# Shaping a minibinder against ribosomal protein bL21

A phenylalanine on one of the target's strands offers its aromatic ring to an approaching binder. The site also holds a tyrosine, aliphatic side chains and several arginines, spread over strands and loops. The target is the large ribosomal subunit protein bL21 from the PVC group of bacteria, possibly a single domain of it.

Target sequence: METYAIVTAGGRQFRVTTGMVLDVDRLAEKPGKKVTLGPVLAGRGKGGFEVGRPELKGAKVMAEVVGPVRGKKVISYKFKRRKGYHRKIGHRQDLTRLKITEIKLNGA

Starting binder, a 70-residue helical minibinder: EEENEESLDDVKQDLMEALEDARSLLKAAGKNGKVTELIDELERMLKSADSEEQIIAIVAAVPKLLSLME

Co-folded model of the target and the binder:
């Protein structure tokens, strides 16, 4: 059983775990800065699964900004296993890469 | 990569349990209608969901549903 959270970042929701890397819509923070993502909508801690109403106000997801990333849908390109033609579906947009450093859930 | 997809199944299971709890509360209270229909729809969507994006969108809907349980 793994701790995770569903967090809102940049107008989108992401399932995250500690140490995970994700790309979100642009943030103003510079590389190396720590940011708090949120609001957190749901999560599983050691005490079980909790869901917000509409959000888990006591929960926090902390991340460190890795740096800017340009429209790289790489995350989606498990296509490395299967080659043929990979279709890049991306719209070209600026993203910020984050590394999740800590997930705090009150229901733990 | 593939490990994340196993975690998606865990999220689906967690959400199904939350929806079943909500349904049981409504049934015990003798309530029917729009909220029950929303629960049925969300469960159907969750069972057919096969991507993280779909499942996460359902997560965004569940908190609203819980707030509507009167």
């Amino acid at each position: 059983m793994e701790t995770y959270a569903i967090v809102t970042a940049g107008g989108r929701q992401f399932r995250v775990t500690t140490g995970m890397v994700l790309d979100v819509d642009r943030l103003a923070e510079k590389p190396g800065k720590k940011v708090t993502l949120g609001p957190v909508l749901a999560g599983r801690g050691k005490g079980g699964f909790e869901v917000g109403r509409p959000e888990l106000k006591g929960a926090k997801v902390m991340a460190e900004v890795v740096g800017p990333v340009r429209g790289k849908k790489v995350i989606s390109y498990k296509f490395k296993r299967r080659k043929g033609y990979h279709r890049k579906i991306g719209h070209r947009q600026d993203l910020t890469r984050l590394k999740i450093t800590e997930i705090k859930l009150n229901g733990a | 990569e593939e490990e994340n997809e196993e975690s998606l199944d865990d999220v689906k299971q967690d959400l199904m349990e939350a929806l079943e709890d909500a349904r049981s509360l409504l049934k015990a209270a003798g309530k029917n209608g729009k909220v029950t229909e929303l629960i049925d729809e969300l469960e159907r969507m969750l069972k057919s969901a096969d991507s993280e994006e779909q499942i996460i969108a359902i997560v965004a809907a569940v908190p609203k549903l819980l707030s509507l349980m009167e």

On binder helix 1, Ser7, Val11, Asp14 and Leu15 face the target's Tyr4, Arg15, Arg44 and Phe49. On helix 3, Ile56, Val59, Pro63 and Leu66 cover the target's Ile6, Gln13, Phe14 and the stretch from Val51 to Pro54.

Each round edits the best design so far, called the template, and is compared with it. All structures and effects on binding described here are computed predictions, not laboratory measurements.

## Round 1

What does E5Q/D14E do in helix 1?

Prediction: The variant binds worse in the model, and the starting design remains the template. Binder Asp14 hydrogen-bonds to target Tyr4, forms a salt bridge with Arg44 and rests against Phe49, whereas binder Glu5 has no stable partner. The variant cannot be placed reliably on the target. Glutamate's extra methylene may spoil the polar geometry at position 14, although neither edit is tested alone.

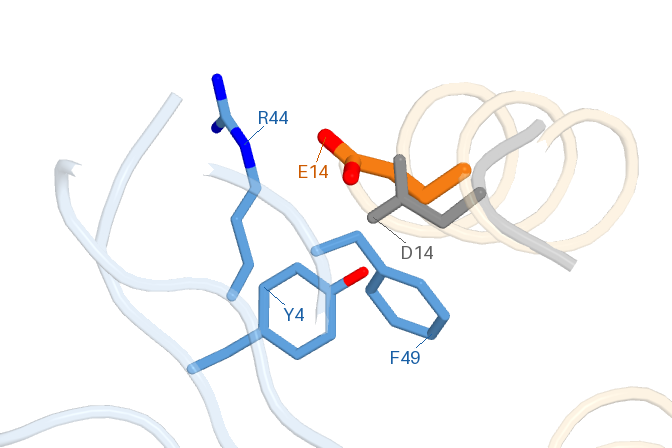
D14E beside target Tyr4, Arg44 and Phe49, with the old side chain gray, the new one orange and target residues blue. Dashes in these pictures mark polar contacts in a single prediction; only those that persist from model to model count as bonds in the text.

## Round 2

How does P63A, in helix 3, fare?

Prediction: It is beneficial, and Ala63 enters the template. Binder Pro63 lies against target Val51, Gly52 and Pro54. Alanine keeps only Pro54, while binder Glu70 gains contact with target Arg53. Proline lacks the backbone NH needed for helical hydrogen bonding, so a more regular helix plausibly outweighs the lost packing.

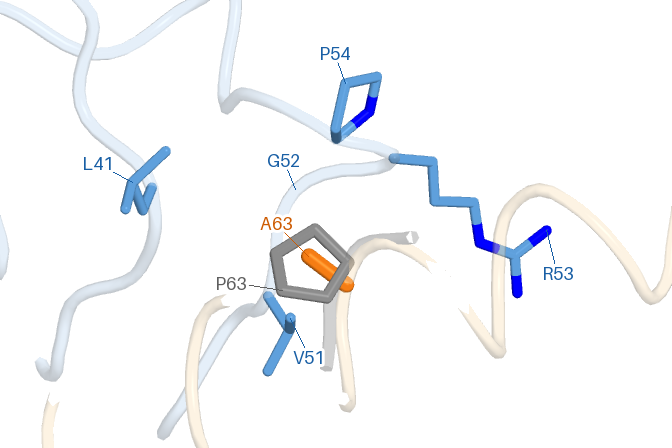
P63A with target Leu41, Val51, Gly52, Arg53 and Pro54.

## Round 3

What follows from D10E, a longer acid in helix 1?

Prediction: The edit is neutral, and the template stands. Binder Asp10 touches target Met1 and sits near the similarly charged Glu2. Glutamate loses the Met1 contact without escaping that negative neighbor, and binder Glu70 loses a salt bridge to target Arg53. The losses appear to cost little.

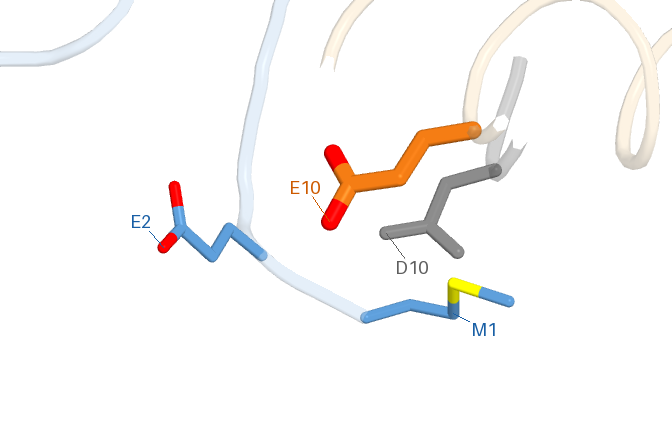
D10E near target Met1 and Glu2.

## Round 4

What happens when I56Y puts an aromatic ring on helix 3?

Prediction: The variant is level with the template by the score, so Ile56 stays. The isoleucine fits against target Ile6, Gln13 and Phe14; tyrosine gives up Phe14 and hydrogen-bonds to the Arg15 backbone. Helix 1 gains contacts with target Arg15 and Ile6, but binder Val59 leaves Ile6 and binder Glu70 leaves target Arg53. The gains and losses may cancel.

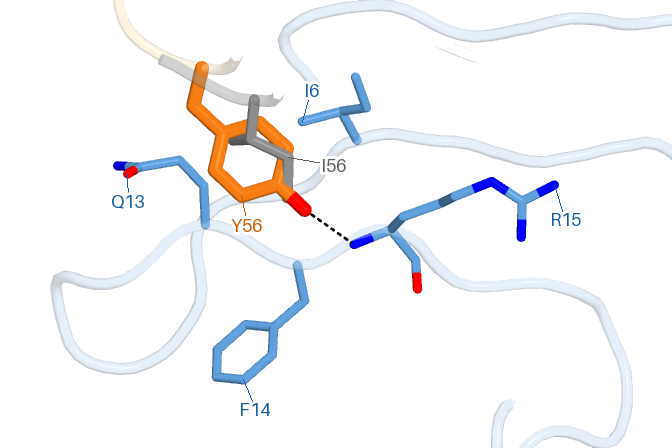
I56Y among target Ile6, Gln13, Phe14 and Arg15.

## Round 5

How does the binder respond to V62M/L66E in helix 3?

Prediction: It is expected to bind far worse, and both edits are dropped. In the template, Val62 grazes target Val51, and Leu66 lies against target Val51 and Arg53. The variant has no dependable binding geometry. A carboxylate beside nonpolar Val51 may be costly even with an arginine nearby, or methionine may crowd the same patch; the pair leaves this unresolved.

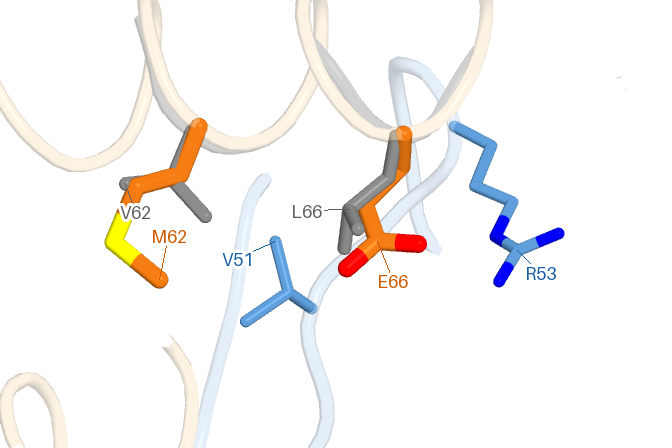
V62M/L66E laid onto the earlier design's pose, with target Val51 and Arg53.

## Round 6

What is the effect of V11M/E52Q/L66F, spanning helices 1 and 3?

Prediction: This design is superior by the score and becomes the template. Binder Val11 touches target Tyr4, and methionine reaches Arg15 as well. Binder Gln52 settles against Arg15, which glutamate only skimmed. Binder Phe66 keeps leucine's partners, target Val51 and Arg53, with a broader surface. Fuller packing is a reasonable explanation, but no single edit can take the credit.

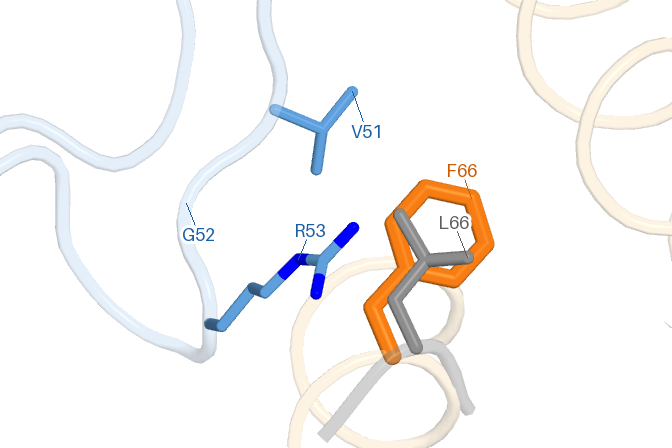
L66F alongside target Val51, Gly52 and Arg53.

## Round 7

Where does S7Y/D10I/F66Q leave the design?

Prediction: The combination is neutral and is not kept. In helix 1, Tyr7 leans on target Arg15 more than serine did, while position 10 stays marginal. In helix 3, Gln66 retains target Arg53 and exchanges packing on Val51 for hydrogen bonds to the Val51 and Gly52 backbone. Binder Leu15 and Glu70 lose target Phe49 and Arg53, respectively. An uncharged polar group seems tolerable at position 66 when it finds partners.

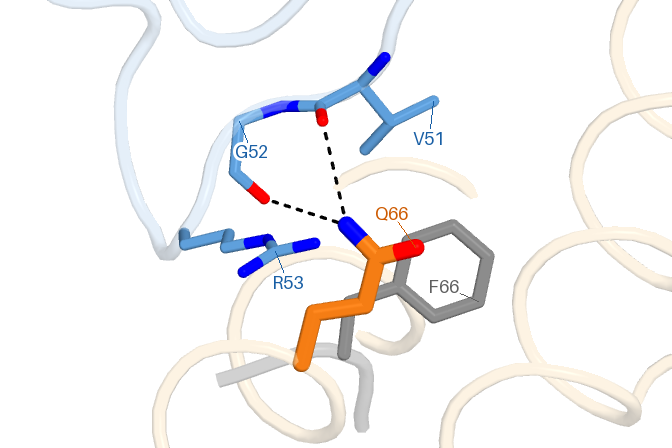
F66Q with target Val51, Gly52 and Arg53.

## Round 8

What comes of L15V/A18Q/S67G?

Prediction: Modelled binding is about the same, leaving the template unchanged. Helix 1 positions 15 and 18 both stay against target Phe49, and Gln18 adds a hydrogen bond to its backbone and contact with target Val51. In helix 3, Gly67 largely gives up serine's contact with target Arg53. Glycine also tends to loosen helices, which could offset the additions.

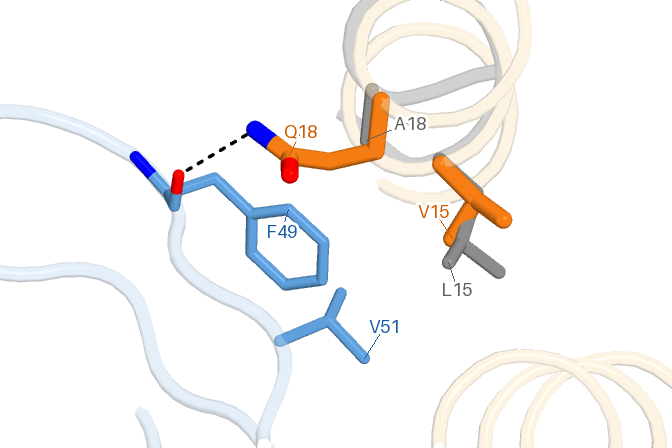
L15V/A18Q beside target Phe49 and Val51.

## Round 9

How does D10M, which removes a charge from helix 1, compare?

Prediction: The two designs are equivalent by the score, and Asp10 is retained. Aspartate only brushes target Met1 and Tyr4, whereas methionine lies against Glu2 and Tyr4. This position may be too peripheral for closer packing to matter.

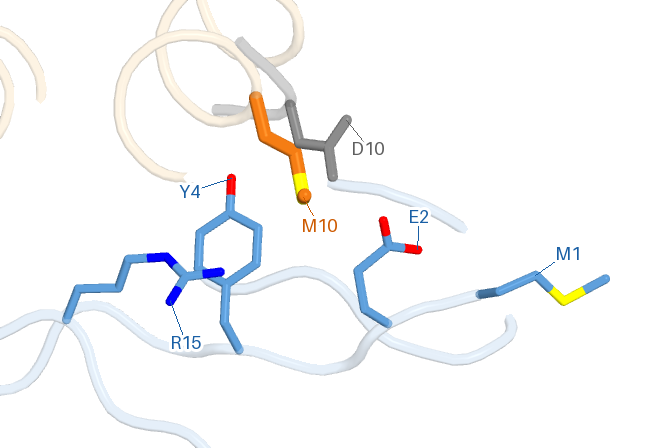
D10M with target Met1, Glu2, Tyr4 and Arg15.

## Round 10

What results from S7A/A60V/E70Q?

Prediction: The variant is expected to bind better, and all three edits carry forward. In helix 3, Ala60 hardly reaches target Leu41, while valine meets target Gln13. Binder position 7 still skims target Arg15, and terminal Gln70 rests on target Arg53 as glutamate did. Valine's added bulk or alanine's preference for helices could contribute, but their effects are not separated.

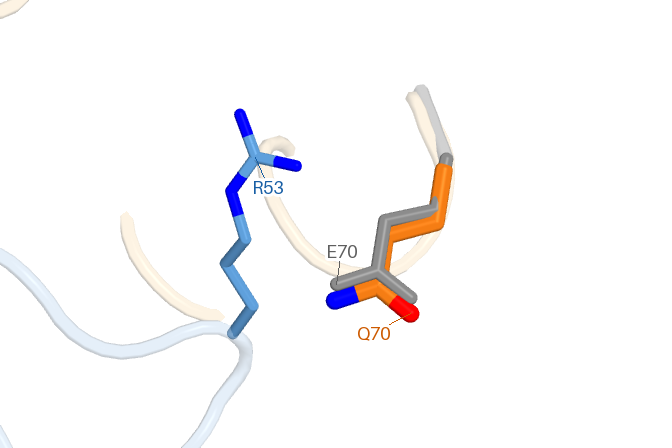
E70Q next to target Arg53.

## Round 11

What does D10R/I39L do in helices 1 and 2?

Prediction: Its effect is neutral, so the template holds. Binder Asp10 lies at the fringe of target Tyr4 and Arg44, and arginine brings a like charge near Arg44. Binder position 39 has no lasting target contact in either form. The apparent tolerance of repulsion again suggests that position 10 is peripheral.

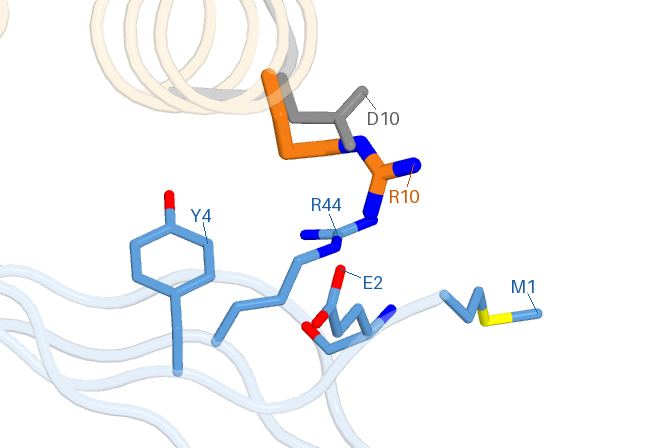
D10R near target Met1, Glu2, Tyr4 and Arg44.

## Round 12

How does V62R play out in helix 3?

Prediction: The edit is deleterious and is discarded. Both side chains touch target Val51, but with arginine, binder Phe66 loses Val51, binder Gln52 loses target Arg15, and binder Ser67 loses target Arg53. A long, charged side chain probably disturbs how the helix sits. A preference for compactness would also fit round 5, where methionine occupies this position.

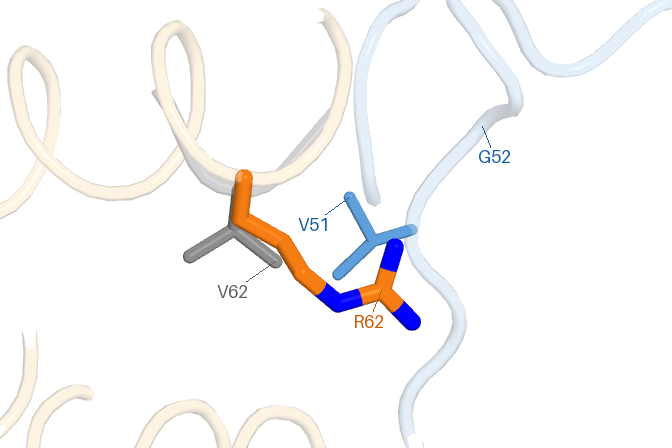
V62R beside target Val51 and Gly52.

## Round 13

What is the outcome of L38R/S67A/L68E?

Prediction: The variant binds about as well in the model and is not adopted. In helix 3, Ala67 preserves serine's contacts with target Arg53 and Pro54, suggesting that the hydroxyl is dispensable. The new charges, at position 38 in helix 2 and position 68 in helix 3, make no consistent target contact, and neither do the leucines they replace.

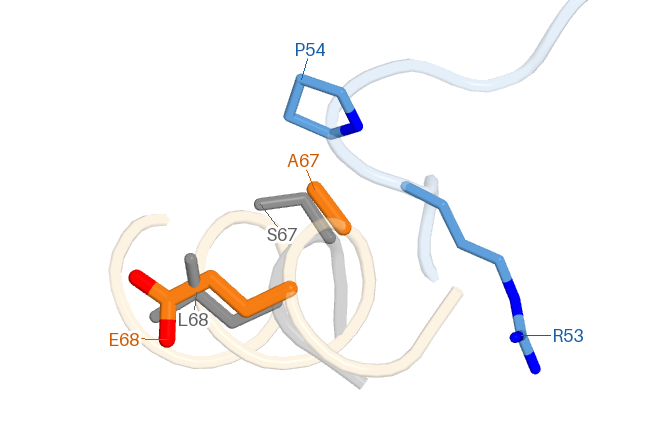
S67A/L68E with target Arg53 and Pro54.

## Round 14

How do the beta-branched residues of A7V/L15V/S67T fare?

Prediction: Together they are neutral, and the template is kept. Binder Val7 sits closer to target Arg15 than alanine did, and Val15 maintains leucine's contact with target Phe49. Binder Thr67 draws back from target Arg53 and Pro54, while binder Met11 and Gln52 lose target Tyr4 and Arg15, respectively. The local gain may balance the loosening elsewhere.

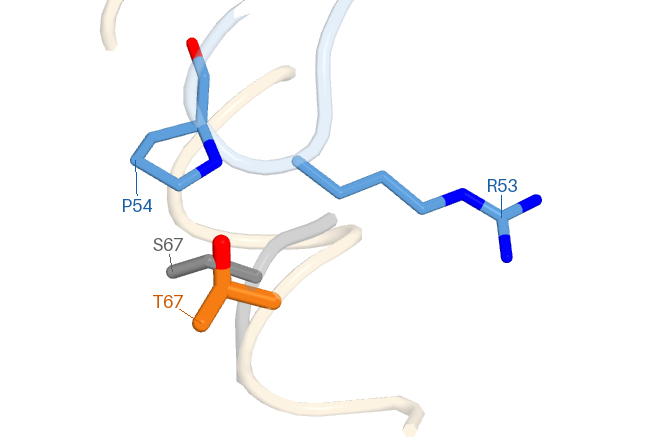
S67T near target Arg53 and Pro54.

## Round 15

What happens with A18P/V59E/Q70Y, in helix 1, helix 3 and the tail?

Prediction: The design is inferior by the score, so none of the edits is kept. The binder shifts on the target. Its Glu59 abandons valine's partner, target Ile6, to hydrogen-bond with Tyr4, pair with Arg44 and touch Phe49. Binder position 18 moves from target Phe49 to Val51, and position 70 adds target Pro54 to Arg53.

Other contacts appear, including a salt bridge from binder Asp21 to target Arg53. However, binder Met11 loses target Tyr4 and Arg15, and binder Asp14 loses its hydrogen bond to Tyr4. Glu59 may compete with Asp14, and proline may distort helix 1.

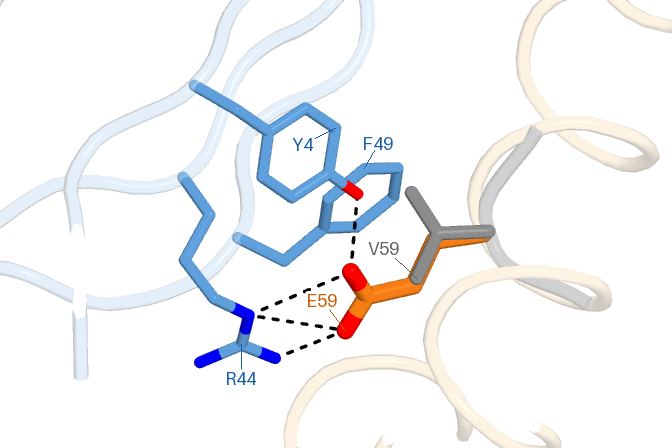
V59E with target Tyr4, Arg44 and Phe49, the old binder laid onto the new pose.

## Round 16

What does E1S/K27I do at the amino terminus and in helix 1?

Prediction: The pair is beneficial and joins the template. Neither binder position holds a steady contact with the target before or after, so the contacts do not explain the result.

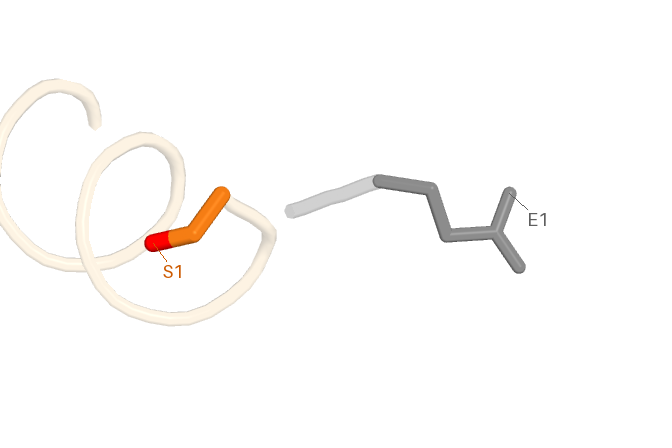
E1S, with the old binder laid onto the new pose and no target residue close enough to draw.

## The resulting design

The best design overall is that of round 16, which carries E1S/S7A/V11M/K27I/E52Q/A60V/P63A/L66F/E70Q. It is predicted to bind far better than the start, and its interface is modelled with confidence.

Final sequence: SEENEEALDDMKQDLMEALEDARSLLIAAGKNGKVTELIDELERMLKSADSQEQIIAIVVAVAKLFSLMQ

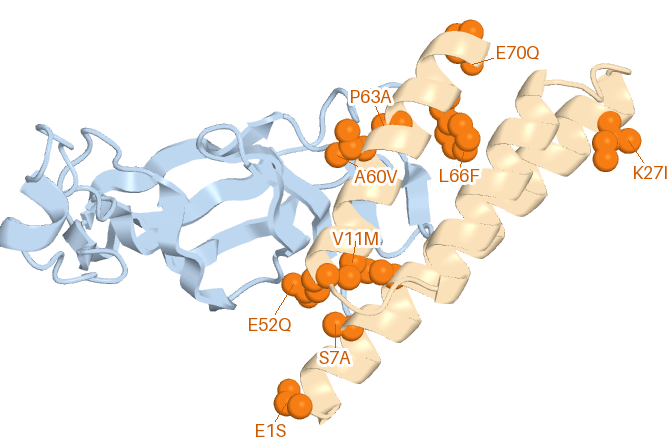
The whole final complex, with the target pale blue, the binder pale orange and side chains that differ from the start as orange spheres.

## What this target wants

On binder helix 1, the predictions favor a short acid, Asp14, to engage target Tyr4 and Arg44, flanked by nonpolar side chains. Binder Met11 spans target Tyr4 and Arg15, while binder Leu15 and Ala18 cover target Phe49. Position 10 accepts varied chemistry.

On helix 3, they favor alanine over proline at position 63, the only gain traced to a single edit. The preferred face is mostly hydrophobic: binder Ile56, Val59 and Val60 over the target's Ile6 and Gln13 region, compact Val62 on target Val51, and Phe66 on target Val51 and Arg53, where glutamine also appears tolerable. At either end, uncharged binder Gln52 and Gln70 rest against target arginines.

The predictions argue against arginine at binder position 62. Less certainly, because these edits come in groups, they disfavor methionine there, glutamate at 14, 59 or 66, and proline at 18. Overall, they favor regular helices and well-seated packing, and an added hydrogen bond or salt bridge is no guarantee of improvement.